Scientist: The target is an SRPBCC family protein from bacteria: MFAIGFKKKLEASYSIGEKVYKGRVNQHQALIKKEPEEVCRILVDPEQIKRWCPVEQISVEIVTPGEFRVGTRSHFRLNFRIQPEWDSEVIHLERNRQIISEFLNGIFEGGIEIWDLKRVEFGTEVTHTLVYQIKRMIYRIGWFLLGGEKKHNELTELALLRLKSLLEGTSS

The starting nanobody, numbered sequentially along its chain, is: QVQLVESGGGLVRTGGSLRLSCAASGSSFRISNMKWYRQAPGLQREWIATIYSSRVKMYASSVEGRFTGSRENEETVYLYLNNLEPEDTAVYYCEVYDADSGRTYWGQGTQVTVSS

A model of the two together, with the target as the first chain:
Amino acid sequence: MFAIGFKKKLEASYSIGEKVYKGRVNQHQALIKKEPEEVCRILVDPEQIKRWCPVEQISVEIVTPGEFRVGTRSHFRLNFRIQPEWDSEVIHLERNRQIISEFLNGIFEGGIEIWDLKRVEFGTEVTHTLVYQIKRMIYRIGWFLLGGEKKHNELTELALLRLKSLLEGTSS
Amino acid sequence: QVQLVESGGGLVRTGGSLRLSCAASGSSFRISNMKWYRQAPGLQREWIATIYSSRVKMYASSVEGRFTGSRENEETVYLYLNNLEPEDTAVYYCEVYDADSGRTYWGQGTQVTVSS
């Protein structure tokens, strides 16, 4: 079992530049035995996403051409019977340390996704954080009835597992 | 070796403001994440803020909107405490992770007392 970290349901506020993002905090961690530079390279590479993203359940595509940067947009689609779609845009990029994207539409509109890469003694502690409020009542009802939080946790844990396996490769 | 020194605490009336600082010394490290905690009498130490960078900061809901963190430089971070209430009375601590050593360091704390 690889080390996927703690999940904690907190309410917190993130200040990013002049903007404030409030909501529930959903976090997952994994220790990946590679340097942060190697991890970041894979996270931001549009050709690598399908190798670690669980594409059978969720499609993620970096849709902005060119170098990964603030302003880069990604498109998401759940691959279930109901196929909701949404977009995100990178609003903060600190190479090899932190990538923050805002959800532009969909169930988490106005929320943020955070990738933190912390160098530790034996590799990189990767933390994936979702900060969200589900503002529209119809989305909130659907989220509750369809087990949205459990599904999000499962997808995120699987993505981190695949990311770890991809980066650690032949050692696993 | 990293040493942390908090300062700026004191006695202030309800509604007042203080500026806390956390200064790190140690020629071999860079501050990447600095966290603020507080511990009121008889309570467990409580996380209140994380200063990731000059641009990105995270706050506990209990202090959101009243406390603001800022980064002066690679060695010094401030925490501005506004609209203080008696419930904010506590010893305030900073905590730093040093990526070069892989270690976490704590300061000795600075007392904040808010009178009614």

Colleague: All the structures and binding outcomes here are computed, and none has been checked by experiment.

Scientist: What does R55L in the binder's CDR2 do?

Colleague: It is predicted to bind far more weakly. R55 lies against the target's I16, G17 and H92, makes a backbone hydrogen bond with G17, and hydrogen-bonds to the backbone of I91. With leucine, no reliable complex emerges. Leucine is shorter and its side chain cannot donate hydrogen bonds, so this site probably needs arginine's reach and polar tip. The starting design remains the current lead.

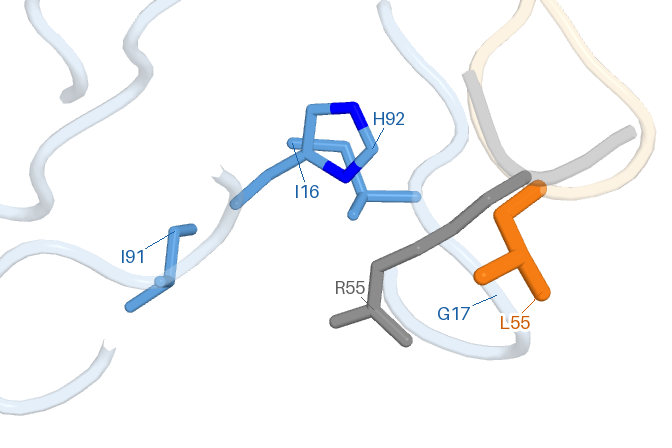
Binder replacement R55L beside target I16, G17, I91 and H92, with the old side chain gray, the new one orange and target residues blue. Each close-up shows one of several predicted models, with close polar atoms joined by dashes; the text follows the consensus of the predictions, so the two can differ.

Scientist: How about N33D in CDR1 together with K57E in CDR2?

Colleague: The pair is expected to reduce affinity sharply, and neither is kept. Binder N33 only grazes the target's R97, while K57 pairs its backbone with the target's S15. The variant has no dependable binding pose. Both replacements make the binder more negative, but their effects cannot be separated here.

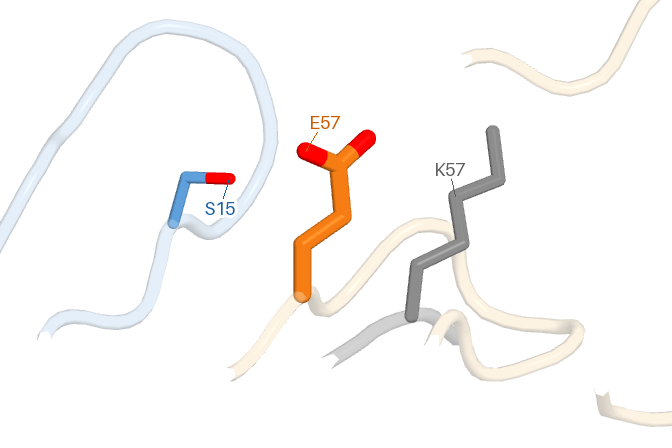
Binder replacement K57E near target S15.

Scientist: And M58Q, also in CDR2?

Colleague: That design is a much poorer predicted binder. Methionine rests on the target's A12 and Y14, and with glutamine the modelled placement becomes uncertain. The side chains are similar in length, so the likely trouble is putting a polar amide against a methyl group and an aromatic ring.

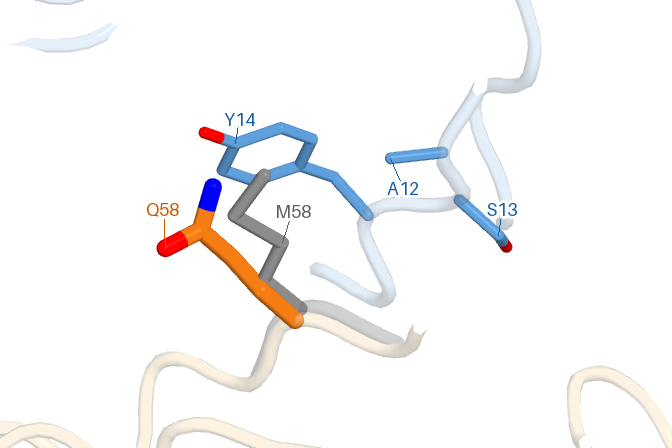
Binder replacement M58Q, overlaid on the earlier design's pose, with target A12, S13 and Y14.

Scientist: What happens with Y52T in the same loop?

Colleague: It is predicted to bind far worse. Binder Y52 makes only glancing contact with the target's Y14, R97, Q98 and D116, yet threonine leaves no convincing pose. Such light contacts hardly explain so large a loss. The ring may fill space at the interface or support the shape of CDR2.

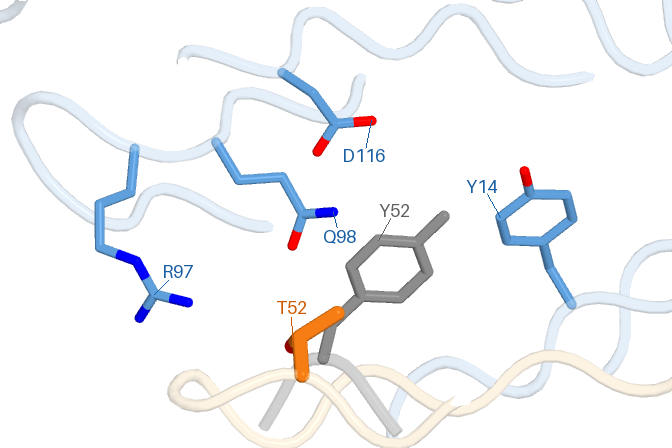
Binder replacement Y52T, overlaid on the earlier design's pose, with target Y14, R97, Q98 and D116.

Scientist: Back at binder position 58, what about M58Y?

Colleague: Predicted affinity falls steeply. In place of methionine's fit against the target's A12 and Y14, there is no trustworthy arrangement of the two proteins. Tyrosine is bulky and rigid, while glutamine is flexible but polar. Together they suggest that this spot wants a side chain both pliable and nonpolar.

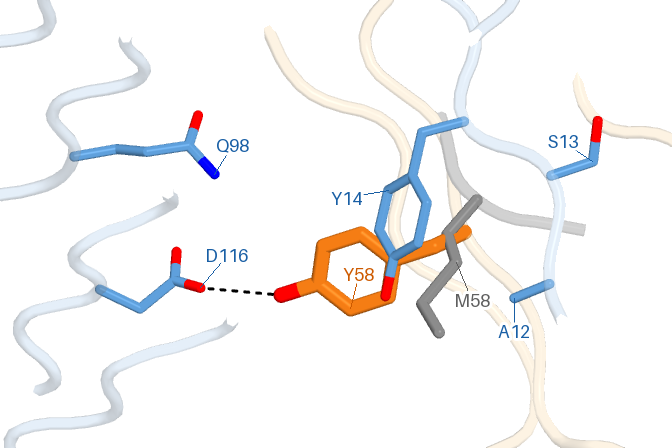
Binder replacement M58Y among target A12, S13, Y14, Q98 and D116.

Scientist: How does Y52F compare with the current lead?

Colleague: It is predicted to bind about as well. Where tyrosine only brushes the target, phenylalanine settles against Y14 and Q98, and its backbone hydrogen-bonds to R97. Elsewhere, binder Y97 gains contact with the target's V120 but loses its hydrogen bond to the backbone of R119. Given the threonine result, the ring at 52 seems to matter and the hydroxyl does not. With no clear gain, Y52 stays.

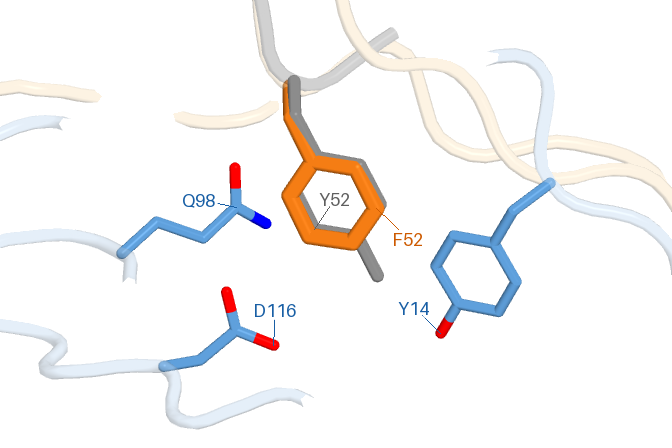
Binder replacement Y52F with target Y14, Q98 and D116.

Scientist: What does K57L do on its own?

Colleague: This design is predicted to bind much more weakly. The backbone hydrogen bond from binder K57 to the target's S15 gives way to an unresolved pose. Leucine has the same backbone atoms, so that contact does not explain the outcome. Lysine's charge or flexibility may contribute indirectly.

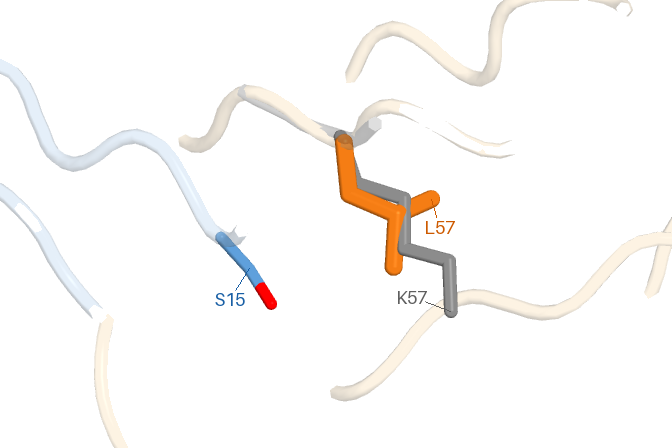
Binder replacement K57L, overlaid on the earlier design's pose, near target S15.

Scientist: Suppose we combine Y59F in CDR2 with Y97F in CDR3?

Colleague: Together they are expected to reduce affinity greatly, so the starting design is still the current lead. Binder Y59 pairs its backbone with the target's S13. Binder Y97 leans on the target's K118 and hydrogen-bonds to the backbone of R119. Once both hydroxyls are gone, the complex cannot be modelled with confidence. Either polar group might matter, but this design does not tell us which.

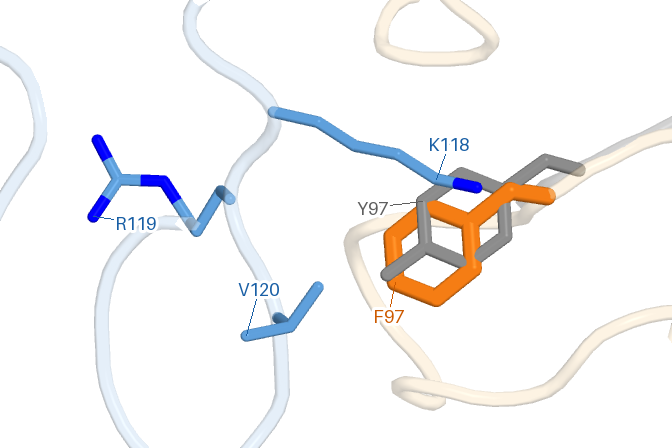
Binder replacement Y97F with target K118, R119 and V120.

Scientist: And A99V in CDR3?

Colleague: It is predicted to bind worse, though the drop is less severe than the earlier ones. Alanine just reaches the target's R119, whereas valine presses against it. Extra contact is therefore no guarantee of a better design. The branched side chain may crowd the arginine or constrain the loop, but the contacts do not settle that. A99 stays.

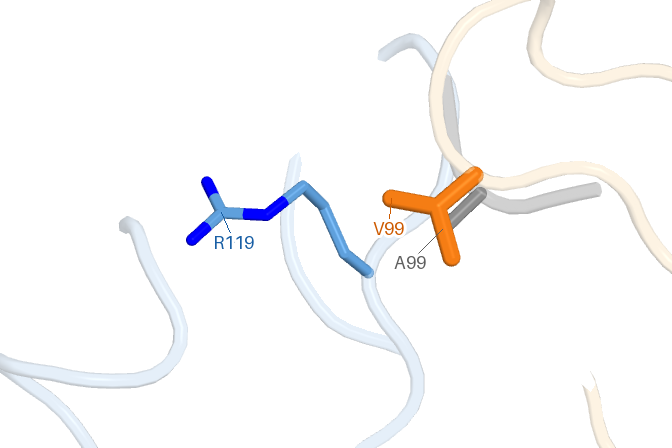
Binder replacement A99V beside target R119.

Scientist: What about Y59W?

Colleague: It is predicted to bind more tightly and becomes the current lead. Tryptophan preserves the backbone pairing with the target's S13 and adds a hydrogen bond to S15, plausibly through its ring NH. That may secure CDR2 along this target strand.

The rest of the interface shifts too. Binder R30 now touches the target's R119 and binder R71 approaches the target's R97, both bringing positive charges together. Binder R55 no longer rests against the target's G17, nor M58 against A12, and binder Y97 loses its hydrogen bond to R119. The new bond is thus a plausible cause of the gain, but not the only difference.

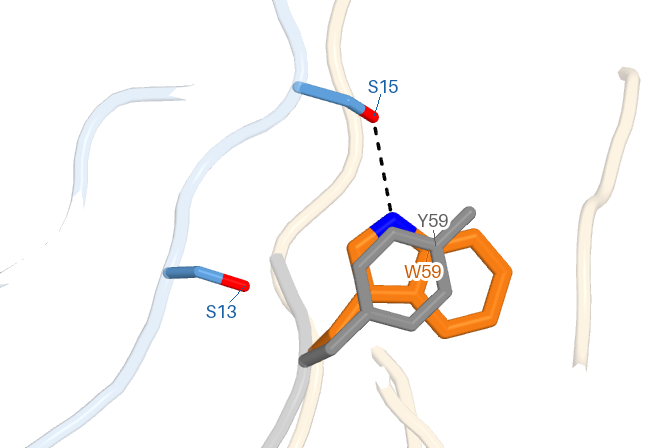
Binder replacement Y59W with target S13 and S15.

Scientist: With W59 in place, how does V56W in CDR2 fare?

Colleague: It makes a far poorer predicted binder and is dropped. Valine nestles among the target's I16, H92 and I100, a largely nonpolar patch suited to a compact side chain. Tryptophan yields no credible pose. It is hydrophobic too, so its size is the likely problem.

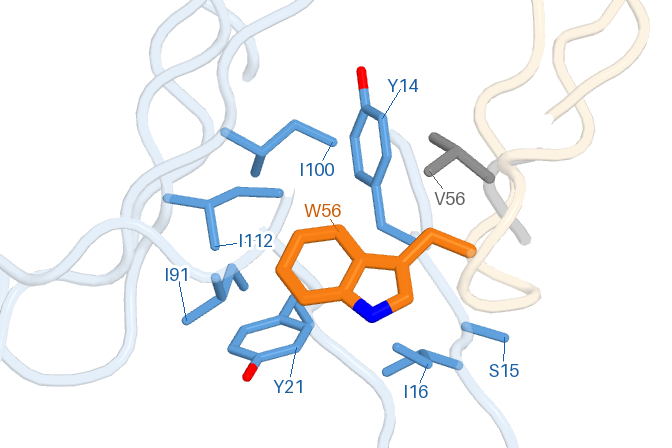
Binder replacement V56W with target residues including Y14, I16, I91 and I100.

Scientist: What does S32Y in CDR1 do?

Colleague: It is expected to enhance affinity, and it joins W59 in the current lead. In the preceding lead, S32 only skims the target's K118. Tyrosine extends across the target's R97 and R119 and hydrogen-bonds to R119. An aromatic ring can lie well against arginines without adding charge, which may explain the gain. Binder E74 also forms a salt bridge with the target's R97, and binder R71 is no longer close to that like charge.

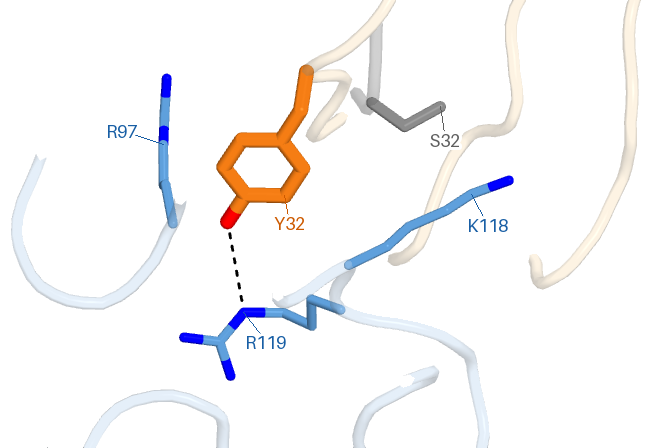
Binder replacement S32Y with target R97, K118 and R119.

Scientist: And if that position changes again, with Y32R?

Colleague: The design is predicted to bind far worse, so Y32 stays. Arginine forms salt bridges with the target's E94 and D116, but it also sits against the positive R97 and gives up tyrosine's contacts with R119. Binder M58 regains the target's A12, while binder R30 loses contact with R119, E74 loses its salt bridge to R97, and Y97 loses a hydrogen bond to the backbone of E121. The new salt bridges apparently cannot offset the repulsion and lost contacts.

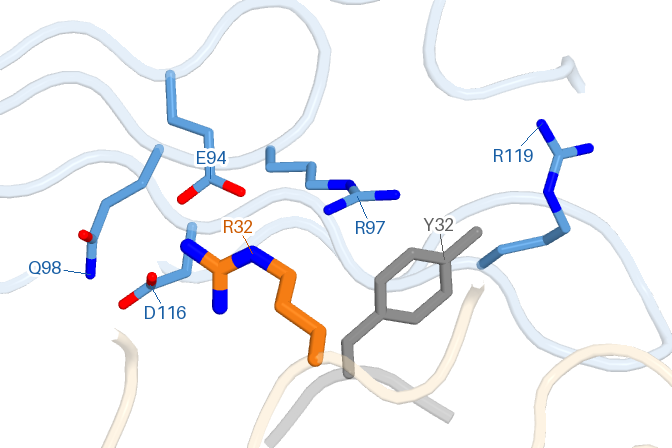
Binder replacement Y32R among target E94, R97, Q98, D116 and R119.

Scientist: How does K57Y turn out?

Colleague: Affinity is expected to fall a long way, and the current lead keeps K57. Lysine's backbone bonds to the target's S15, while the tyrosine variant finds no well-defined pose. As with leucine, the contacts leave this unexplained. Every replacement tried here, including glutamate in the paired design, removes a flexible, positive side chain, so those properties may matter.

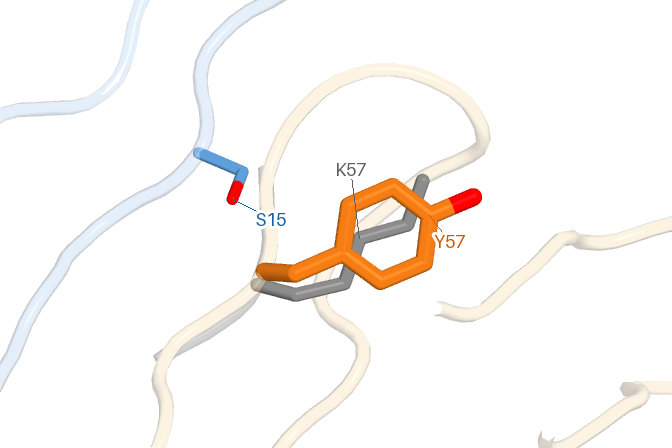
Binder replacement K57Y near target S15.

Scientist: What about S28N with F29L, both in CDR1?

Colleague: This design is predicted to bind better, and both replacements enter the current lead. Neither position has a stable contact with the target before or after. Nearby, however, binder Y32 gains a backbone hydrogen bond to the target's R97 and new contact with D116 and L117. The pair may reshape CDR1 so that the tyrosine sits better, though neither can be credited alone.

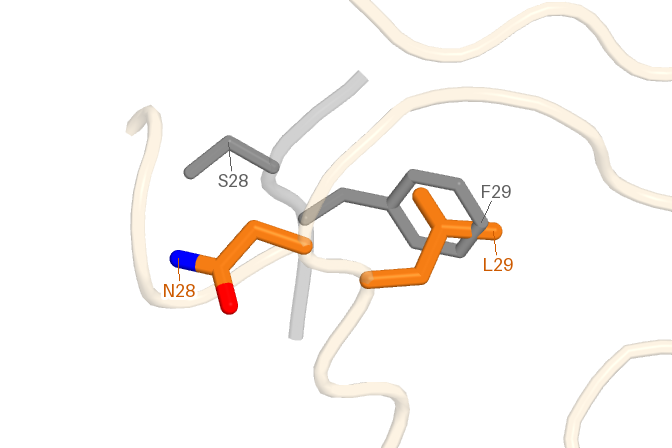
Binder replacements S28N and F29L, with no target residue near enough to be drawn.

Scientist: Which design is best overall?

Colleague: That one, carrying S28N, F29L, S32Y and Y59W. It is predicted to bind far more tightly than the starting nanobody, and its interface is modelled with confidence.

Its sequence is: QVQLVESGGGLVRTGGSLRLSCAASGSNLRIYNMKWYRQAPGLQREWIATIYSSRVKMWASSVEGRFTGSRENEETVYLYLNNLEPEDTAVYYCEVYDADSGRTYWGQGTQVTVSS

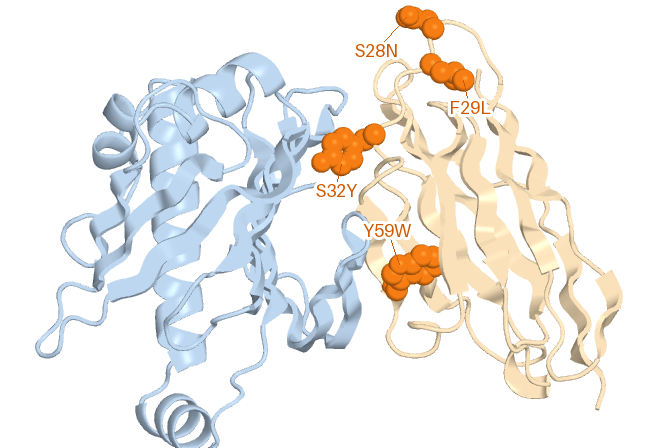
The final complex, with the target pale blue, the binder pale orange and side chains that differ from the start as orange spheres.

Scientist: So what does this target want from a binder?

Colleague: The predictions favor a CDR2 that pairs its backbone with the target's S13, S15 and G17 through binder positions 59, 57 and 55. Along that stretch, they favor a long, polar arginine at 55, compact valine at 56, lysine at 57, flexible, nonpolar methionine at 58, and tryptophan at 59 to bond with S15. Binder position 52 suits an aromatic ring against the target's Y14 and Q98.

Across the target's R97 and D116 to E121, they favor a neutral tyrosine at binder position 32, supported by the N28 and L29 pair, and a small alanine at 99. Binder Y97 is worth keeping against the target's K118 and V120, although it is never changed alone. In the framework, binder W47 covers the target's A12 and E64 forms a salt bridge with K22, but neither is varied.

The predictions argue against extra bulk at binder positions 56, 58 and 99, a polar amide at 58, losing the ring at 52, and replacing R55 or K57. They also disfavor arginine at 32, where reaching the target's acidic residues means sitting beside its R97.